Interviewer: The target is DNA-directed RNA polymerase subunit Rpo7 from Thermoprotei, with this sequence: MVYRLYRIRDVVRIPPEKFNKPLEEAAWEELRQSYEGMITKNLGIIVTVLDVKVDPQGKVIPGDGATYHKAEFTVLAFYPFIKEVVEGRINTVLAHGAFVDLGASDGFIYINQISDEKIDYDPTRPALILRESRRMLERGDAVRARVYNVAPLPGKGLRVQLTMRQPFLGKIEWIKKEIEKQKRS

The starting antibody Fv, numbered sequentially along its heavy chain (HC) and light chain (LC), is: VH: EVKLVESGGGLVQPGGSLKLSCATSGFDFDDYDFYWVRQNSEKRLEWVAFIKHNGDNKFYADIVKGRFTISRDNAKNTLYLQMSRLKSEDTAMYYCTRILFDGDSPYPYGPKFVDWGQGTLVTVSA VL: DIQMTQTTSSLSASLGDRVTISCRASQDIKDLLNWYQQKPDGTVKLLIFYATELKSGVPSRFSGSGSGTDYSLTISNLEQEDIATYFCQQLLSAPYTFGGGTKLEIL

Computed backbone of the complex, before any changes:
């Protein structure tokens, strides 16, 4: 699972215009505004904020009408770990590889990470065609791949590099056929 | 130092042929993909052809398909564009361009290197 | 084919100005977009790749933004050497098409 829950402690600033709301509701709104969509090196992409608990004893800073409260909350984060096996659907096929929809971010399979076979690109479908086996990768295909690199790209999400050049990785259709062949022997 | 030097342009009559060359130095030619781009008198840029580093995949713009052939000689570090059945609309400055998409870079989805030559002029005129 | 449109064919601006050049794709190009500078002598250089990434050696006054179908190149603190024509190019699928260019002149 590339989604994980984390418990975070932080200080939340509650602006005066939100003093008429329950404290935890106001804090939840402020924490969502601060954290949702944030791309972090260690946790990946923060998808949402849950289960907010706020210390009712707030502090003020001179010159600021807001109150500052200690808070403890859960975030749902998206982060594919290196060596993790993931599944997704091809959403874009390029001459040099394919994008895979992984949820909060895409992953990319470079053409040299698809197979040992020579691979042709057909720009009209579009598709990647394994020359010897005549297997194809096209938009919408379900694939299983392993993560071999993850890097944050601020403003764009995570750069997740994938490989299918290991046993039982590839297009799900291909994997099922291989398993069926092994059962017959 | 990276160098890409186009040659082989000139004046040719409609229906004629020319072979353009792009001599390269300062990098490992075998690792790079290449394309040809042309710029017409109206300053519009058109991608013409693309060849992958292994020489197996070649792609052409529709307007040159069947008339132009891109090729590479990795032993000579040279890229070629064979042009046949030339038309007046093929008149342009022709550039070669090297490209690398580096999967090991922190920027894996974009080209790490894009370098252009100085161009060679092709004029197709009666 | 993916069409790339730069609606502004020429711009005039003063030294020190901030200018923005727009580029629109006919479909989502997944940020696979390059920006090029062509000097009056014909020399072409890559400025920005992957829509927002500054190529090494390019001054930080250049920046790229946008996503999906809409992209921009911004030049802050315009300098004399920035007189050039600016082209966008999509790299999603062949043919790898270019915008029509935006010529930048300094008053």
């Amino acid at each position: 699972m590339v989604y994980r829950l984390y418990r975070i402690r932080d200080v939340v600033r509650i602006p005066p215009e939100k003093f008429n709301k329950p404290l935890e509701e106001a804090a939840w709104e402020e924490l969502r505004q601060s954290y949702e969509g944030m791309i972090t090196k260690n946790l990946g992409i923060i998808v949402t904020v849950l289960d907010v608990k706020v210390d009712p004893q707030g502090k003020v800073i001179p010159g600021d009408g807001a109150t500052y409260h200690k808070a403890e909350f859960t975030v749902l984060a998206f982060y594919p770990f290196i060596k993790e096996v993931v599944e997704g659907r091809i959403n874009t096929v390029l001459a040099h590889g394919a994008f895979v929809d992984l949820g909060a971010s895409d992953g990319f399979i470079y053409i040299n990470q698809i197979s040992d076979e020579k691979i042709d690109y057909d720009p009209t479908r579009p598709a990647l065609i394994l020359r010897e086996s005549r297997r194809m990768l096209e938009r919408g295909d379900a694939v299983r791949a392993r993560v071999y690199n993850v890097a944050p790209l601020p403003g764009k999400g995570l750069r997740v590099q994938l490989t299918m050049r290991q046993p039982f990785l590839g297009k799900i259709e291909w994997i099922k056929k291989e398993i069926e062949k092994q059962k017959r022997s | 130092e990276v160098k890409l030097v186009e040659s082989g342009g000139g004046l040719v009559q409609p229906g004629g042929s020319l072979k353009l060359s792009c001599a390269t130095s300062g990098f490992d030619f075998d690792d790079y993909d290449f394309y040809w781009v042309r710029q017409n008198s109206e300053k519009r840029l058109e991608w013409v052809a693309f060849i992958k580093h292994n020489g197996d995949n070649k792609f052409y713009a529709d307007i040159v398909k069947g008339r132009f052939t891109i090729s590479r000689d990795n032993a000579k570090n040279t890229l070629y564009l064979q042009m046949s059945r030339l038309k007046s609309e093929d008149t342009a400055m022709y550039y070669c361009t090297r490209i690398l998409f580096d999967g090991d870079s922190p920027y894996p989805y974009g080209p790490k290197f894009v370098d252009w030559g100085q161009g060679t002029l092709v004029t197709v005129s009666a | 084919d993916i069409q790339m449109t730069q609606t502004t064919s020429s711009l005039s601006a003063s030294l020190g100005d901030r200018v923005t050049i727009s580029c629109r794709a006919s479909q989502d190009i997944k940020d696979l977009l390059n920006w090029y500078q062509q000097k009056p002598d014909g020399t072409v250089k890559l400025l920005i790749f992957y829509a927002t990434e500054l190529k090494s050696g390019v001054p930080s006054r250049f920046s790229g933004s946008g996503s999906g179908t809409d992209y921009s190149l911004t030049i802050s603190n315009l300098e004399q050497e920035d007189i050039a024509t600016y082209f966008c190019q999509q790299l999603l699928s062949a043919p790898y098409t270019f915008g029509g260019g935006t010529k930048l002149e300094i008053l």

Designer: All structures and binding effects here are computed rather than measured, so they may be mistaken.

Interviewer: The first trial is LC T52I in CDR-L2, where the threonine's contacts are unknown because the starting design has no reliable pose. What happens to binding?

Designer: It probably improves, and this becomes the working design. A pose emerges with LC Ile52 against target Lys156. Isoleucine plausibly suits the hydrocarbon stretch of that lysine better than a polar threonine does.

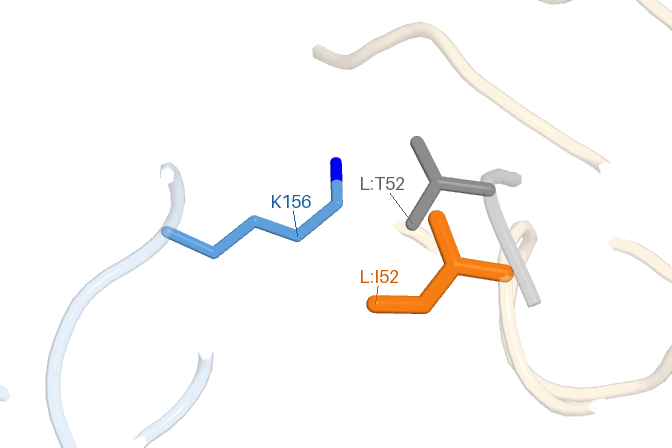
LC T52I beside target Lys156, with the old side chain gray, the new one orange and target residues blue. Only one of the repeated predictions is pictured each time, with dashes for its possible hydrogen bonds; some don't hold up in repeat predictions, and the text doesn't count them.

Interviewer: In CDR-H3, the backbone of HC Gly103 hydrogen-bonds to target Tyr148 and Gln161. Does HC G103W make a weaker binder?

Designer: Yes, it is predicted to be weaker, and the complex no longer has a convincing pose. The loop may need glycine's small size or flexibility to bring its backbone so close to the target.

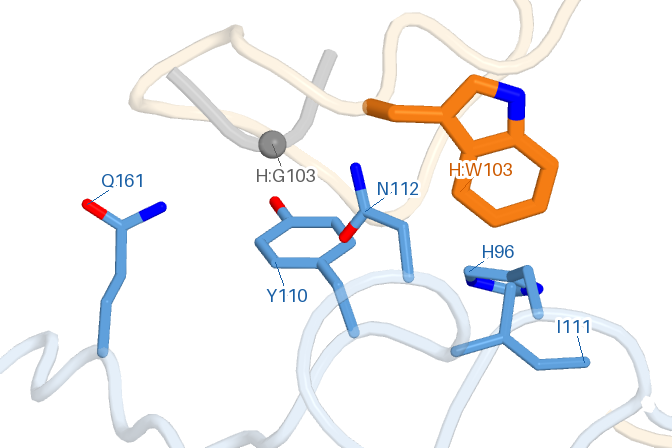
HC G103W with target His96, Tyr110, Ile111, Asn112 and Gln161.

Interviewer: Another trial pairs HC G103W with HC K52W in CDR-H2, where the lysine hydrogen-bonds to the backbone of target Ala95. Is that a downgrade from the working design?

Designer: Yes, a predicted downgrade, again without a dependable pose. HC G103W does that alone, so we learn little about HC K52W, except that it offers no rescue.

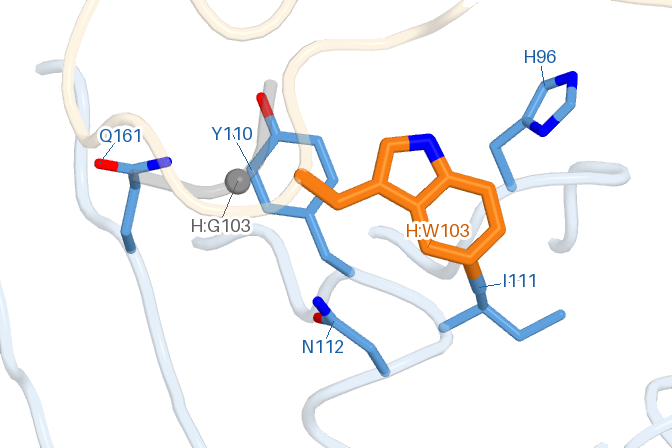
HC G103W, from the paired trial, with target His96, Tyr110, Ile111, Asn112 and Gln161.

Interviewer: HC Tyr109 in CDR-H3 rests against target Phe99, Phe108 and Arg159. Its backbone hydrogen-bonds to target Tyr110, and its hydroxyl to the backbone of target Val160. Would skipping HC Y109F mean missing a better binder?

Designer: Yes, it is expected to bind better and joins the working design. HC Phe109 lies against target Tyr110, Arg159 and Gln161. HC Asp104 gains a hydrogen bond to target Gln113 and LC Lys30 a salt bridge to target Asp106, while HC Pro108 loses its backbone bond to target Tyr110. Perhaps the hydroxyl costs more to bury than its bond repays, and removing it lets the loop resettle.

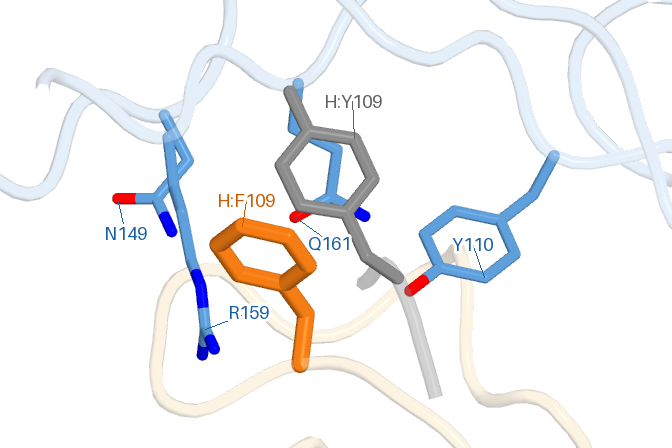
HC Y109F with target Tyr110, Asn149, Arg159 and Gln161, the old binder overlaid on the new pose.

Interviewer: Now take HC P108S in CDR-H3 with LC A94I in CDR-L3. Neither old residue keeps a steady hold on the target. Is binding preserved?

Designer: Preserved and improved, the predictions say, so both carry forward. The backbone of HC Ser108 hydrogen-bonds to target Tyr110, and LC Ile94 reaches target Tyr121. CDR-H3 trades some hydrogen bonds for new backbone bonds to target His96, Tyr110 and Arg159. Serine frees a backbone NH that proline lacks, and isoleucine offers more nonpolar surface to an aromatic ring. Either could be responsible.

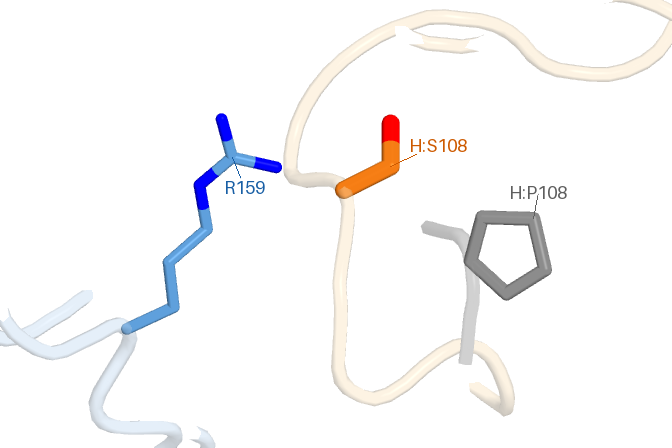
HC P108S with target Arg159, the old binder overlaid on the new pose.

Interviewer: HC Asn57 in CDR-H2 sits against target Asp120 and hydrogen-bonds to the backbone of target Tyr121. Does HC N57Y tighten or loosen binding?

Designer: It loosens it greatly in the prediction. The ring meets target Tyr121 and Pro123, but the hydrogen bond goes, and HC Asp56 ends up near the like charge of target Asp120. The contacts of HC Lys52 with target Ala95 and LC Ile94 with target Tyr121 also disappear. The bulkier residue seems to displace its neighbours.

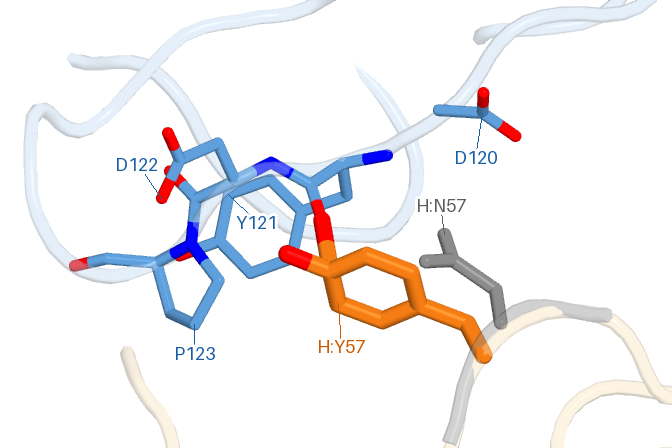
HC N57Y with target Asp120, Tyr121, Asp122 and Pro123.

Interviewer: HC Pro106 in CDR-H3 only grazes target Asn149, Ala151, Arg159 and Gln161. What happens with HC P106W?

Designer: Binding probably deteriorates. Tryptophan leans on target Asn149, but HC Asp102 loses its backbone bond to target Tyr110. Proline may matter more for shaping the loop than for touching the target.

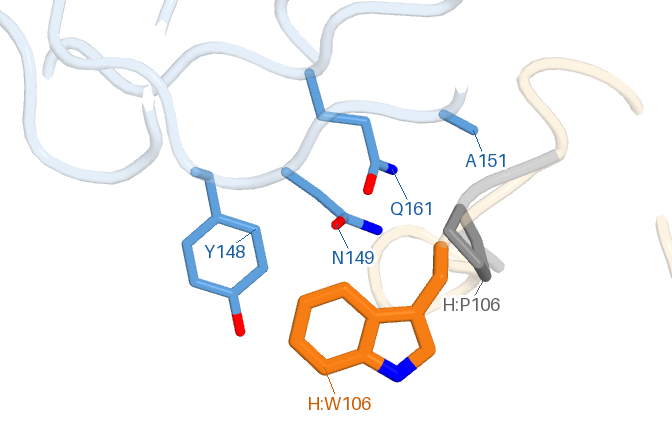
HC P106W with target Tyr148, Asn149, Ala151 and Gln161.

Interviewer: LC Lys30 in CDR-L1 lies against target Thr92 and Phe99 and salt-bridges to target Asp106, while LC Tyr50 in CDR-L2 rests on target Arg159. Do LC K30L and LC Y50E together weaken binding?

Designer: Yes, the modelled binding is far weaker. Leucine keeps the packing but cannot make the salt bridge. Glutamate forms one with target Arg159, yet contacts shift elsewhere, and HC Gly103 loses its bond to target Gln161. The new charge pair apparently fails to cover the losses, though I cannot divide the blame.

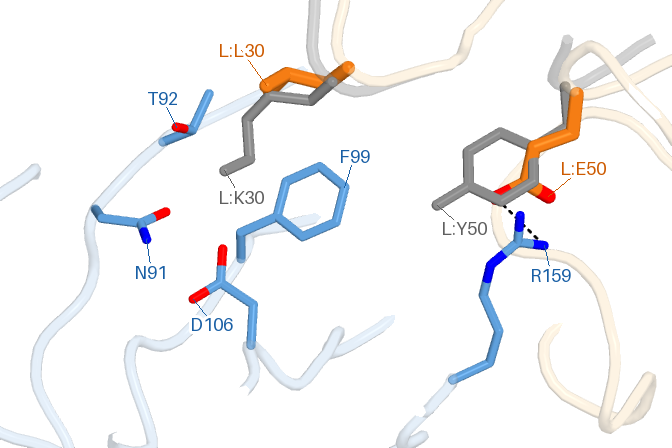
LC K30L and LC Y50E with target Asn91, Thr92, Phe99, Asp106 and Arg159.

Interviewer: HC Ser105 in CDR-H3 hydrogen-bonds to target Gln161 through its backbone. Should HC S105G count as a downgrade?

Designer: Yes, a computed downgrade. Glycine merely brushes target Gln161. Other backbone bonds are reshuffled, and HC Phe109 loses touch with target His96 and Phe99. Even a backbone contact can depend on its side chain, here possibly because glycine makes the loop too flexible.

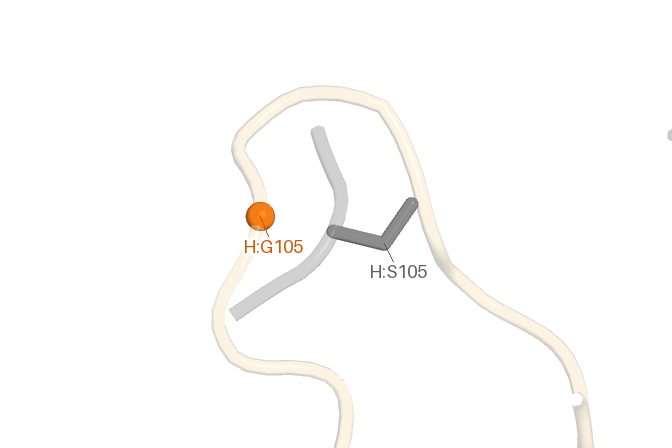
HC S105G, with no target residue near enough to be drawn.

Interviewer: HC Phe59 in CDR-H2 lies against target Tyr121 and Pro123. If I drop HC F59L, do I miss a better binder?

Designer: No, predicted binding declines. Leucine reaches only target Pro123, and nearby HC Asn57 loses its bond to the backbone of target Tyr121. A broad aromatic face seems to span this patch better.

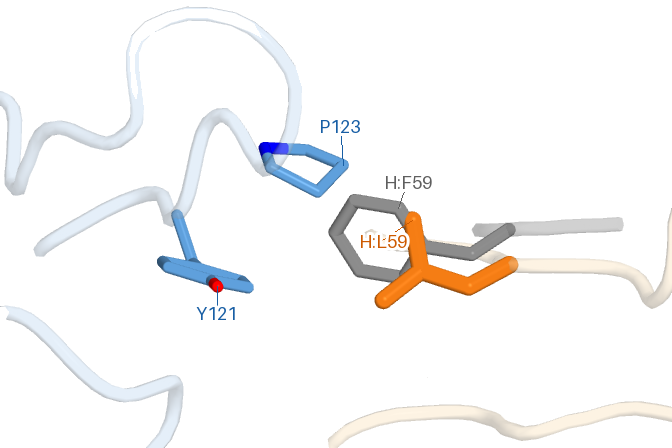
HC F59L with target Tyr121 and Pro123.

Interviewer: Consider HC P106L with LC Y50E, replacing the lightly touching proline and the tyrosine on target Arg159. Is binding preserved?

Designer: No, it is predicted to fall sharply. Leucine packs and makes a backbone bond at target Asn149, while glutamate packs, hydrogen-bonds and salt-bridges at target Arg159. However, HC Asp102 and HC Gly103 lose their backbone bonds to target Tyr110 and Gln161. Both trials containing LC Y50E fare very poorly, which makes it suspect, but neither isolates it.

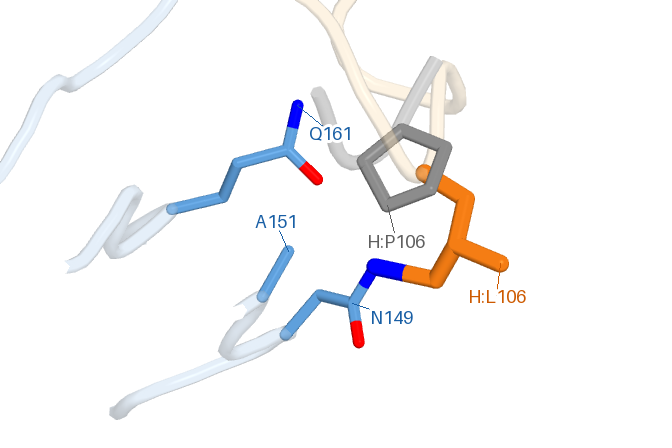
HC P106L with target Asn149, Ala151 and Gln161.

Interviewer: In CDR-L1, LC Asp31 salt-bridges to target Lys156, and LC Leu32 touches target Leu94. Do LC D31E and LC L32Q together tighten or loosen binding?

Designer: They loosen it a great deal, by the look of the prediction. Glutamate keeps the charge but finds no stable partner. Glutamine still touches target Leu94 and hydrogen-bonds to target His96, while HC Phe109 loses its own bond to that histidine and other CDR-H3 bonds shift. The longer acid may fit poorly, or the glutamine may compete with CDR-H3.

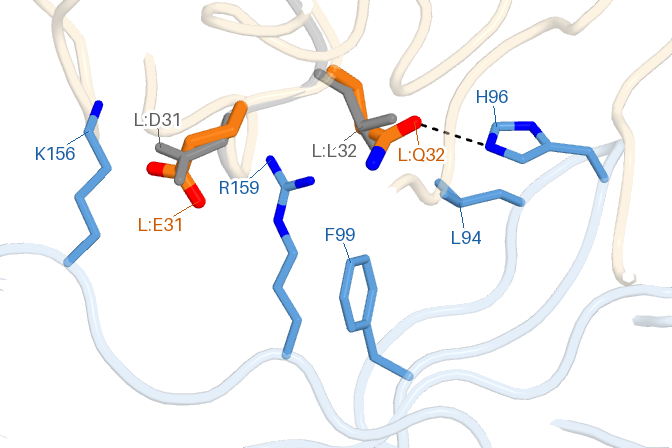
LC D31E and LC L32Q with target Leu94, His96, Phe99, Lys156 and Arg159.

Interviewer: HC Phe101 in CDR-H3 rests on target His96. What does HC F101M do to binding?

Designer: Binding probably worsens. Methionine still meets the histidine, while LC Ile94 leaves target Tyr121 and LC Ile52 gains target Arg159. A flat ring may suit histidine better, but the contacts don't clearly explain the result.

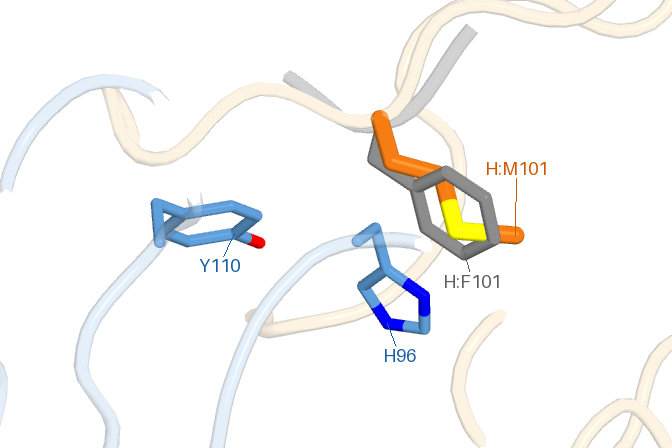
HC F101M with target His96 and Tyr110.

Interviewer: LC L32F replaces the leucine on target Leu94, and LC E53G in CDR-L2 removes a salt bridge to target Arg159. Is that combination a weaker binder?

Designer: Not weaker, just about equivalent in the prediction, so the working design stays. Phenylalanine settles against target His96, Phe99 and Phe108, and glycine makes no lasting contact. LC Tyr50 and LC Ile52 gain contacts with target Arg159, while CDR-H3 loses backbone bonds to target Tyr110 and Arg159. Gains and losses may cancel.

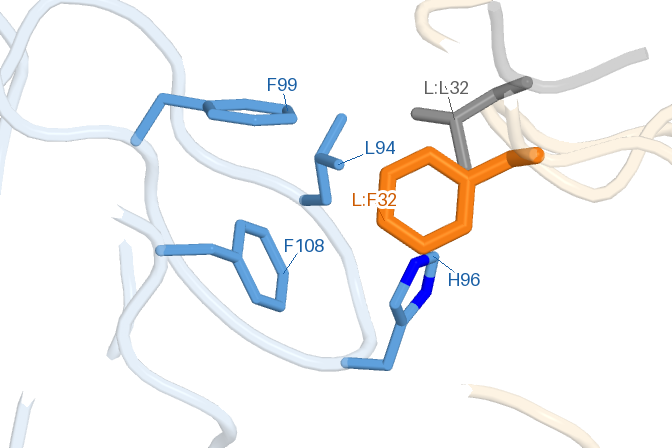
LC L32F with target Leu94, His96, Phe99 and Phe108.

Interviewer: Is HC P106F, at the proline that skims the target around Asn149, a downgrade?

Designer: Yes, it is expected to be. Phenylalanine packs on target Asn149 and HC Asn57 gains a bond to target Asp120, but LC Lys30 slips off target Thr92. Every larger residue tried here reaches that asparagine without a predicted benefit, consistent with a structural role for proline.

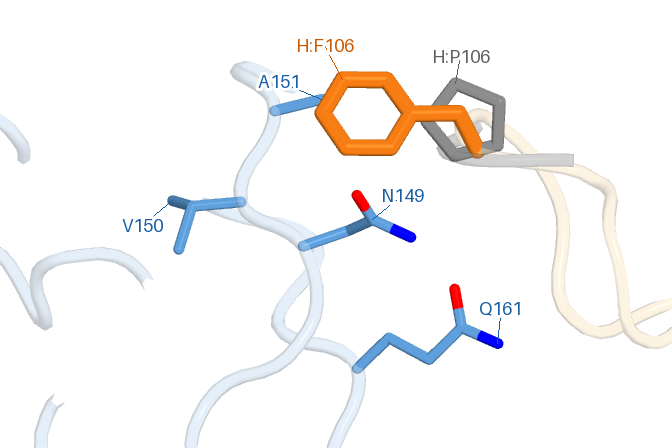
HC P106F with target Asn149, Val150, Ala151 and Gln161.

Interviewer: Which design comes out best overall?

Designer: The one carrying HC P108S, HC Y109F, LC T52I and LC A94I. It is predicted to bind far better than the start, with moderate confidence in its interface. Its sequence is: VH: EVKLVESGGGLVQPGGSLKLSCATSGFDFDDYDFYWVRQNSEKRLEWVAFIKHNGDNKFYADIVKGRFTISRDNAKNTLYLQMSRLKSEDTAMYYCTRILFDGDSPYSFGPKFVDWGQGTLVTVSA VL: DIQMTQTTSSLSASLGDRVTISCRASQDIKDLLNWYQQKPDGTVKLLIFYAIELKSGVPSRFSGSGSGTDYSLTISNLEQEDIATYFCQQLLSIPYTFGGGTKLEIL

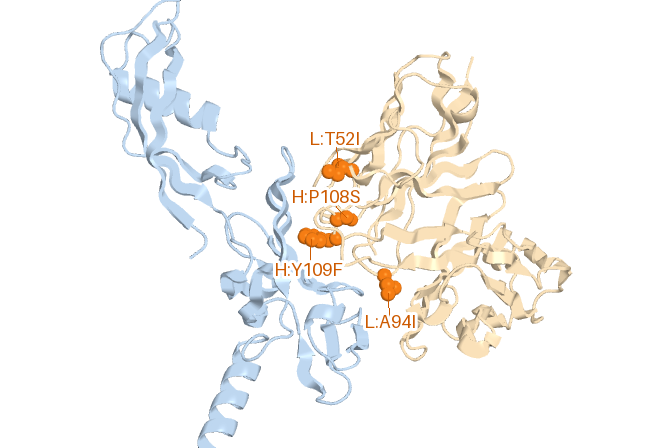
The whole final complex, with the target pale blue, the binder pale orange and side chains that differ from the start as orange spheres.

Interviewer: What does this target want from a binder?

Designer: The predictions favor a CDR-H3 whose backbone hydrogen-bonds to target His96, Tyr110, Arg159 and Gln161. That goes with glycine at HC 103, serine at HC 105, proline at HC 106 and possibly serine at HC 108. Phenylalanine suits HC 109, among target Phe99, Phe108 and Tyr110, and HC 101, against target His96.

Around target Tyr121, they favor a small polar residue at HC 57, an aromatic at HC 59 and perhaps isoleucine at LC 94. Isoleucine also suits LC 52, beside target Lys156. On evidence from paired substitutions only, I would keep LC Lys30 and LC Asp31 opposite target Asp106 and Lys156, LC Tyr50 on target Arg159, and a nonpolar residue at LC 32.

They disfavor bulk at HC 57, 103 and 106, extra flexibility at HC 105, and giving up the rings at HC 59 and 101. Above all, be wary of a new contact or salt bridge that comes at the expense of the CDR-H3 backbone bonds.